# Mutating a minibinder against a barrier-to-autointegration factor-like protein

A phenylalanine near the end of a helix marks one edge of the binding site on the barrier-to-autointegration factor-like protein of Myripristis murdjan. The binder has 75 residues and meets this site with its first two helices. All structures and binding effects described here are computed, not measured.

Target: MNSSNKHQNFVSKPMEDKAVTDMPGIRGALGKRLQKQGFDKAYMLLGKFVAHKKNTEKFAKWLRETFGASAQQADICTRSLQEWCEIFLSTPTSCLDTTTSRPDTPTSCLDTPTSW

Starting binder: LPFVEEAKDASRELIRENPSPNVRMAIRAVRPYVLLEIRLRNADKSKAEIRRMKRRVIREFNEIFAELDRALAAQ

Folding the sequences together gives this model.
């Protein structure tokens, strides 16, 4: 019940700057271990998942072996990332929504001198 | 660095499959992950050497963002 609500909240919204502990299956000690190694934001896990071509088995294994996640924690987290990607990356139905005003602003985003 | 090339290939694959503004966000997440991995995998290297690796990654991902922007403009 609680994990189902956390899952639905995660997959229904843009990733933004959410903490890693906001991800389904990531709680308590697992969250602290991830933060200690520099995986403090949800997008860091998204970045790893995408960088490995969304390989669900590889990602879940990494959580278990590197951070001591239980099989259930790793599965819940991996499935939430997989569903997030299916929802947000598979169809460009909102291209016009994302260009709120003019196409001439994209250059300033790429010119940011201190990107994260 | 083989893991950097893999990450770049995965990012380009997203662009080829379905270019969208959301793909930009996903690729923006790949870059800080790669920068973190450079630090973690090369902790025994000098700060200057790590900085050079990071600068190269930043340049290479800027090229990928430019590729995405061109793909979006072509739609």
């Amino acid at each position: 019940m609680n994990s189902s609500n956390k899952h639905q909240n995660f997959v229904s919204k843009p990733m933004e700057d959410k903490a890693v502990t906001d991800m389904p299956g990531i709680r308590g000690a697992l969250g602290k271990r991830l933060q200690k190694q520099g995986f403090d934001k949800a997008y860091m896990l998204l970045g790893k998942f995408v960088a490995h071509k969304k390989n669900t088995e590889k990602f879940a294994k990494w959580l278990r072996e590197t951070f001591g996640a239980s099989a259930q924690q790793a599965d819940i987290c991996t499935r939430s990332l997989q569903e997030w990607c299916e929802i947000f990356l598979s169809t460009p139905t909102s291209c016009l929504d994302t260009t709120t005003s003019r196409p001439d602003t994209p250059t300033s985003c790429l010119d940011t001198p201190t990107s994260w | 660095l083989p893991f950097v090339e893999e990450a770049k290939d995965a990012s380009r694959e997203l662009i080829r499959e379905n270019p969208s503004p959301n793909v930009r966000m996903a690729i923006r997440a790949v870059r800080p992950y790669v920068l973190l991995e450079i630090r973690l995998r090369n902790a025994d290297k000098s700060k200057a050497e790590i900085r050079r690796m990071k600068r190269r990654v930043i340049r290479e991902f800027n090229e990928i963002f430019a590729e995405l922007d061109r793909a979006l403009a072509a739609q």

Each mutant is made from the baseline, the best design so far, and compared with it. Mutations always belong to the binder.

## 1. S20T/V30A/L36N

Binder V30 rests on target V50 and L36 on target G38, F39 and M44, while loop residue S20 has no lasting contact. From what the model says, the mutant likely binds less well, so the baseline stays. T20 reaches target P92 and N36 hydrogen-bonds to the target Q37 backbone, but A30 leaves V50. Lost hydrophobic packing may outweigh the gains.

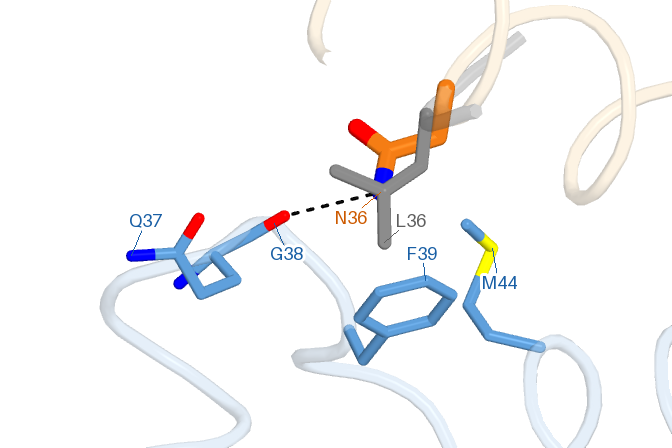
L36N beside target Q37, G38, F39 and M44, with the old side chain gray, the new one orange and target residues blue. Here and below, any dashes link polar atoms that lie close in one sampled model; the description keeps to bonds found in a majority of the models.

## 2. D9N/N22F/L35A

Binder D9 forms a salt bridge with target K53, and L35 grazes target W116. N22 lies against target F88 and hydrogen-bonds to its backbone. Against the baseline, the mutant likely loses heavily on binding. No reliable pose emerges, perhaps because phenylalanine cannot supply the hydrogen bond and N9 lacks the charge.

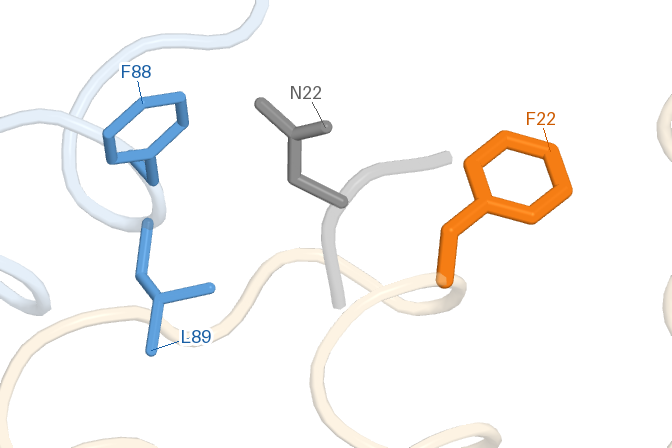
N22F overlaid on the baseline pose, near target F88 and L89.

## 3. P21M/N22D/A29L

Alongside N22, this mutant replaces P21, which has no stable contact, and A29, which sits against target Y43 and L46. It is predicted to reduce affinity sharply. The binder shifts, L29 keeps the same partners, and D22 touches target F88 without the hydrogen bond. Aspartate resembles asparagine in shape but cannot donate to a backbone carbonyl, a plausible cause.

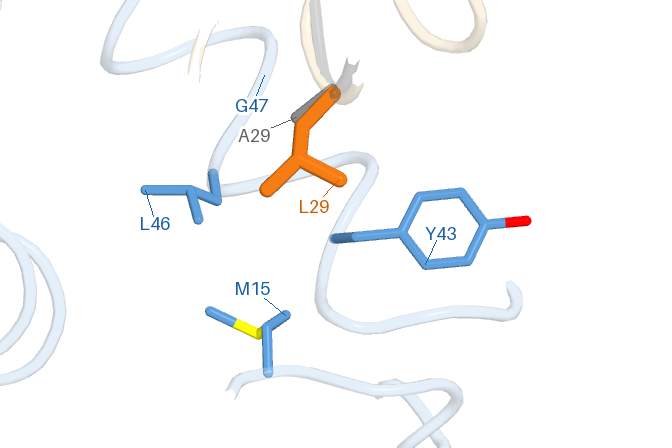
A29L near target Y43 and L46, with the old binder overlaid on the new pose.

## 4. N22I/V30Q/P32S

Binder N22 holds target F88, V30 meets target V50, and P32 contacts target Y43, M44 and W116. With these mutations, the complex is expected to form far less readily. I22 still touches F88 but has no hydrogen bond, Q30 spans target V50 and A51, and S32 retains only Y43. The pose moves and helix 1 contacts with target K53 are lost, suggesting a poorly seated binder.

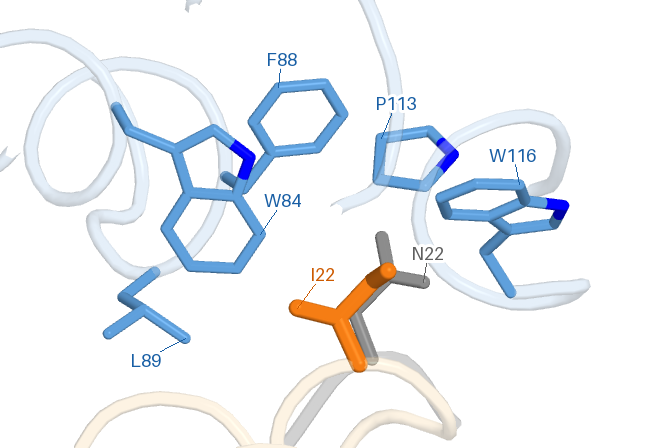
N22I near target W84, F88 and L89, with the old binder overlaid on the new pose.

## 5. L14M/P21A/N22L

Binder L14 leans on target V50, P21 is free of steady contacts, and N22 bonds to the target F88 backbone. The model indicates that binding likely falls steeply. M14 keeps V50, and L22 contacts target F88 and W116. With the other changes so mild at the interface, the missing backbone hydrogen bond is the leading suspect.

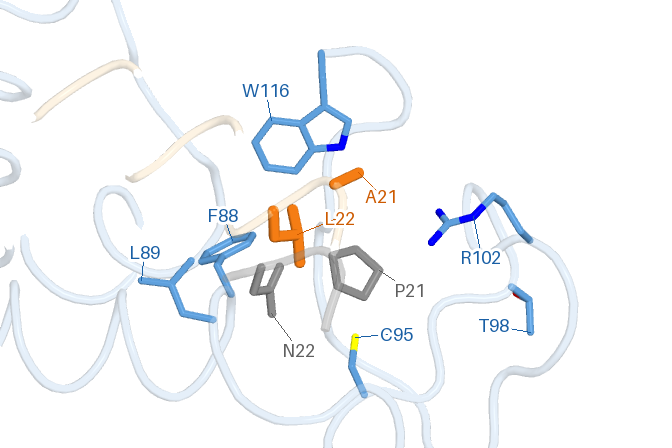
N22L and P21A, with target F88, L89 and W116.

## 6. D9Q/S20I/R28F

Binder D9 pairs with target K53, S20 has no regular partner, and R28 lies against target W116. Against the baseline, the mutant likely ties on binding, and it is not carried forward. Q9 touches K53 without a salt bridge and F28 leaves W116, while I20 meets target L89 and binder E17 pairs with target K54. The losses appear minor or compensated.

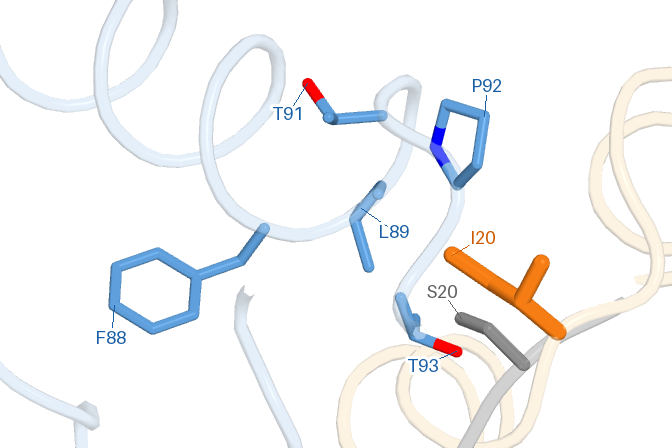
S20I beside target F88, L89, T91 and P92.

## 7. L14K/S20E/Y33D

Binder Y33 lies across target F39, G47, K48 and A51 and hydrogen-bonds to K48 and H52. L14 touches target V50, and S20 is unengaged. The mutant is predicted to have much lower affinity. It cannot be placed with confidence, plausibly because charges replace both a broad ring and a hydrophobic contact.

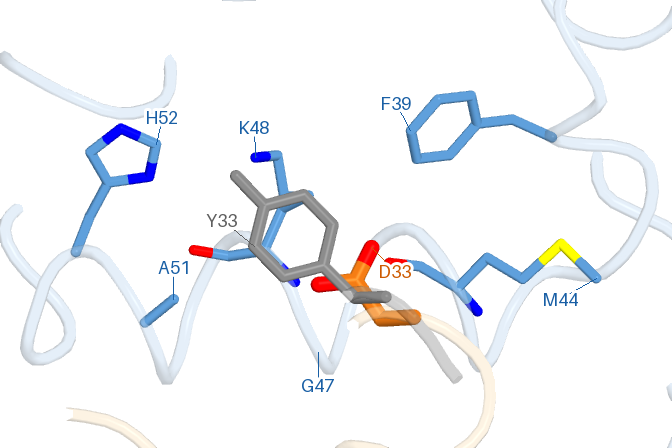
Y33D among target F39, G47, K48, A51 and H52.

## 8. A10D/R31Q/L40N

Binder A10 fits against target A51 and K53, L40 skims target Q37 and F39, and R31 makes no persistent contact. After these mutations, the modelled complex forms much less readily. D10 keeps its neighbors, but the salt bridge from binder D9 to K53 disappears. A carboxylate may be poorly accommodated in this close fit.

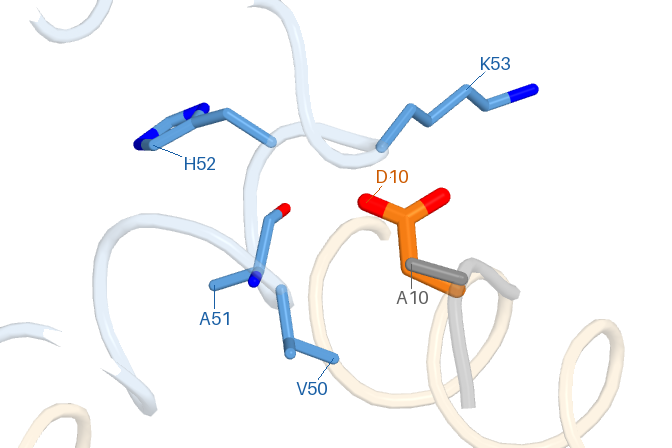
A10D beside target V50, A51, H52 and K53.

## 9. A7V/R28K/Y33A

Binder A7 touches target A51, R28 touches target W116, and Y33 covers the surface around target G47. From what the model says, binding likely weakens greatly. V7 keeps A51, K28 loses W116, and A33 reaches only G47. Because glycine has no side chain, it leaves room for a ring that alanine probably cannot fill.

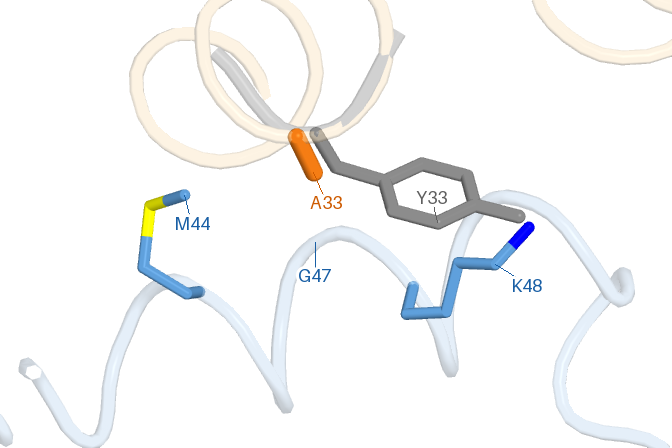
Y33A near target M44, G47 and K48, with the old binder overlaid on the new pose.

## 10. A7K/N22P/A29K

Binder A7 faces target A51, N22 bonds to target F88, and A29 nestles against target Y43 and L46. This mutant likely loses to the baseline on binding by a wide margin. No dependable pose is found. Proline removes the hydrogen-bonding side chain, and the long, charged lysines probably fit badly where alanines sat.

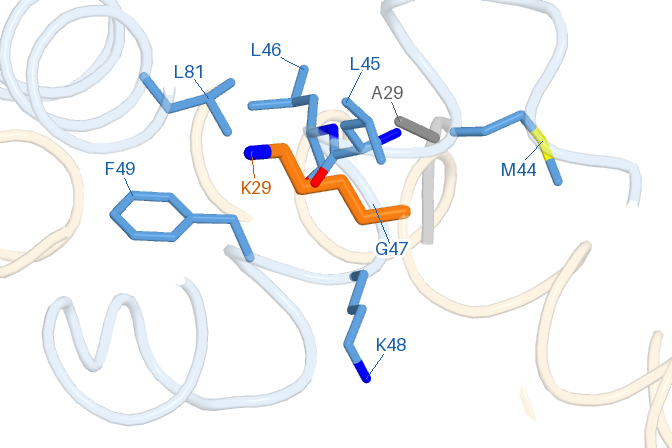
A29K overlaid on the baseline pose, near target M44, L46 and G47.

## 11. S20T/V30A/P32S

Binder S20 has no fixed partner, V30 contacts target V50, and P32 contacts target Y43, M44 and W116. The mutant is predicted to enhance affinity and becomes the baseline. In a shifted pose, T20 brushes the target around T91, A30 meets V50, and S32 keeps Y43 and M44. Some contacts vanish, including Y33's bond to target H52, so the contacts do not explain the gain.

Mutant 1 differs only in having L36N instead of P32S. Removing a mid-helix proline may let helix 2 settle better, although P32S does not rescue mutant 4.

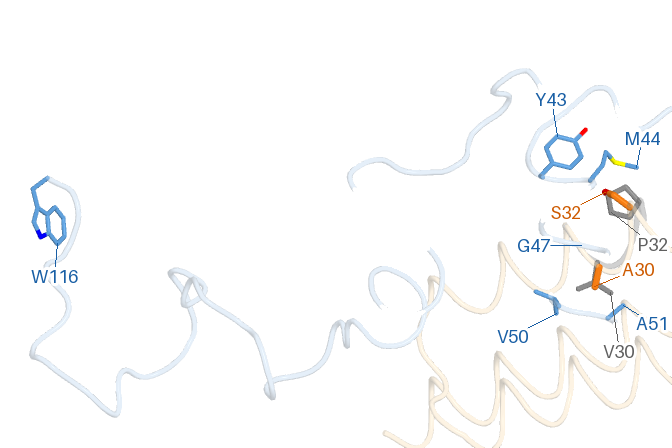
P32S and V30A, with target Y43, M44, G47 and V50.

## 12. E6Y/N18R/A26F

In the new baseline, binder A26 rests on target L89, E6 grazes target A51, and N18 grazes target L89 and S90. With these mutations, the complex is expected to form far less readily. Y6 and F26 both reach target V50, and R18 bonds to the S90 backbone. However, the binder moves and D9 and A10 lose target K53, so the added bulk may displace helix 1.

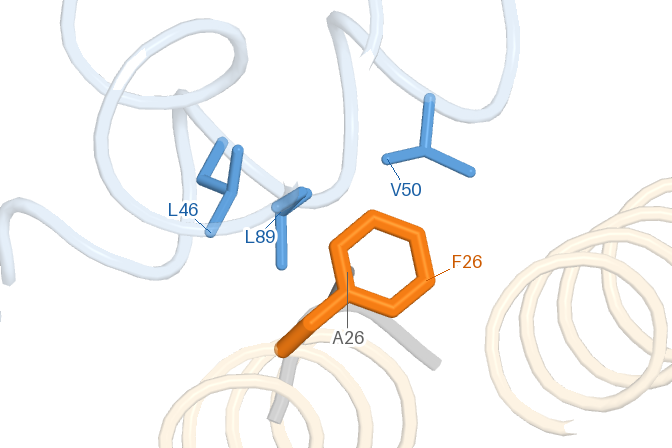
A26F among target L46, V50 and L89.

## 13. V23Q/A26M/L36F

Binder A26 contacts target L89, which V23 only brushes, and L36 covers target G38, F39 and M44. The model suggests a large drop in binding. F36 keeps the same partners and M26 adds target V50, C85 and F88, but the pose shifts and S32 loses M44. As in mutant 12, a larger residue 26 may wedge the helix out of place.

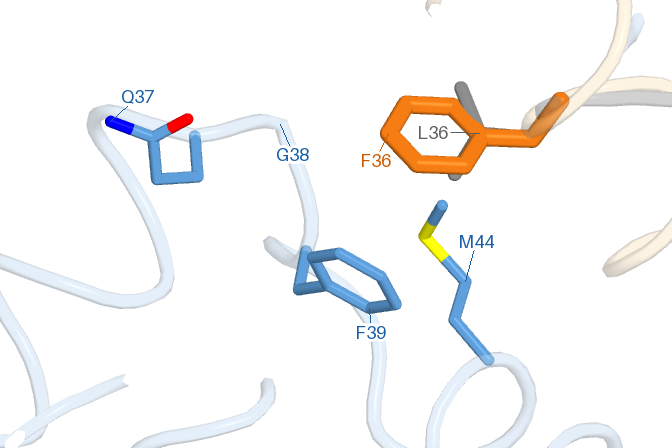
L36F near target G38, F39 and M44, with the old binder overlaid on the new pose.

## 14. M25V/S32W/Y33F

Binder M25 reaches target M15, L46 and W84, S32 meets target Y43 and M44, and Y33 hydrogen-bonds to target K48. Against the baseline, the mutant likely loses on binding. The pose changes and W32 adds target W116, but V25 makes only glancing contacts. F33 keeps most of the ring's packing without the hydrogen bond, which may be why the loss is smaller than in mutants 7 and 9.

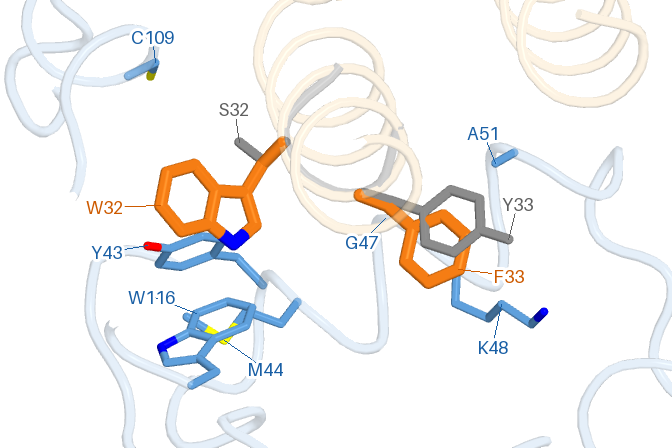
Y33F and S32W near target Y43, M44, G47 and K48, with the old binder overlaid on the new pose.

## 15. L36N/K47E/F65L

Binder L36 lies on target G38, F39 and M44, while K47 and F65, in helix 3, have no steady target contact. The mutant is predicted to raise affinity and becomes the baseline. N36 hydrogen-bonds to the target Q37 backbone, binder L40 takes up F39, and L14 regains target V50. L36N also occurs in mutant 1, so any benefit may depend on serine at 32, or the helix 3 mutations may act indirectly.

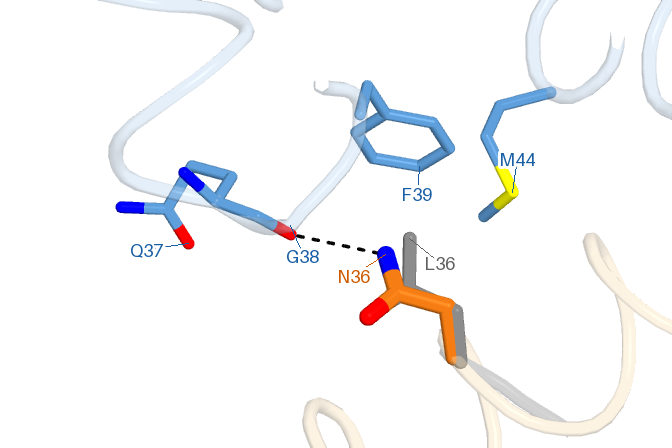
L36N beside target Q37, G38, F39 and M44.

## 16. E6Q/L14E/L40F

Binder E6 skims target A51, L14 contacts target V50, and L40 contacts target Q37 and F39. After these mutations, the complex is predicted to form less readily, so the baseline stays. The pose shifts, E14 trades V50 for a salt bridge with target K54, and F40 loses F39. The new charge pair apparently does not repay the lost hydrophobic packing.

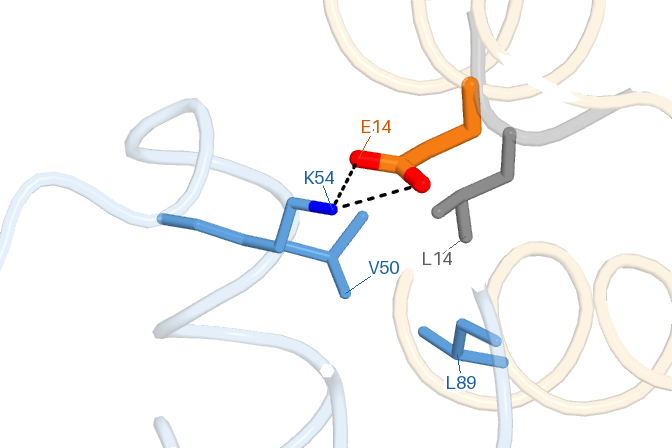
L14E near target V50, K54 and L89.

## The best design

Mutant 15 is the best overall and carries S20T/V30A/P32S/L36N/K47E/F65L. It is predicted to bind far better than the starting design, and its interface is modelled with confidence.

Final binder: LPFVEEAKDASRELIRENPTPNVRMAIRAARSYVLNEIRLRNADKSEAEIRRMKRRVIREFNEILAELDRALAAQ

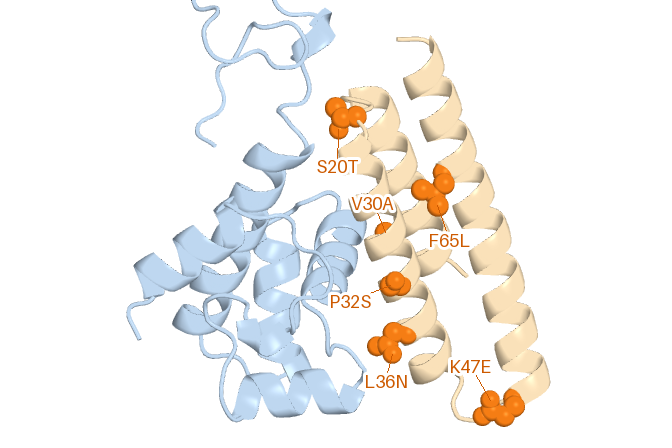
The final complex, with the target pale blue, the binder pale orange and side chains that differ from the start as orange spheres.

## What the target wants

Because mutations come in groups, single-position preferences are inferences. The predictions most consistently favor asparagine at binder position 22, bonded to the target F88 backbone, and tyrosine at 33, lying over target G47 and bonded to K48. Every mutant replacing either has weaker predicted binding.

Between and around them, the predictions favor small residues at binder positions 10, 26 and 29, and the combination of T20, A30 and S32. Hydrophobic side chains suit position 14 against target V50, 25 against target M15 and L46, and 40 against target F39. In the final design, binder N36 and R39 bond to the target Q37 backbone, and acidic D9, E13 and E17 pair with target K53 and K54, though D9 appears replaceable.

The changes to avoid are bulk or charge at the close-fitting alanines, charge at position 14, and any trade of the hydrogen bond at 22 for hydrophobic contact alone.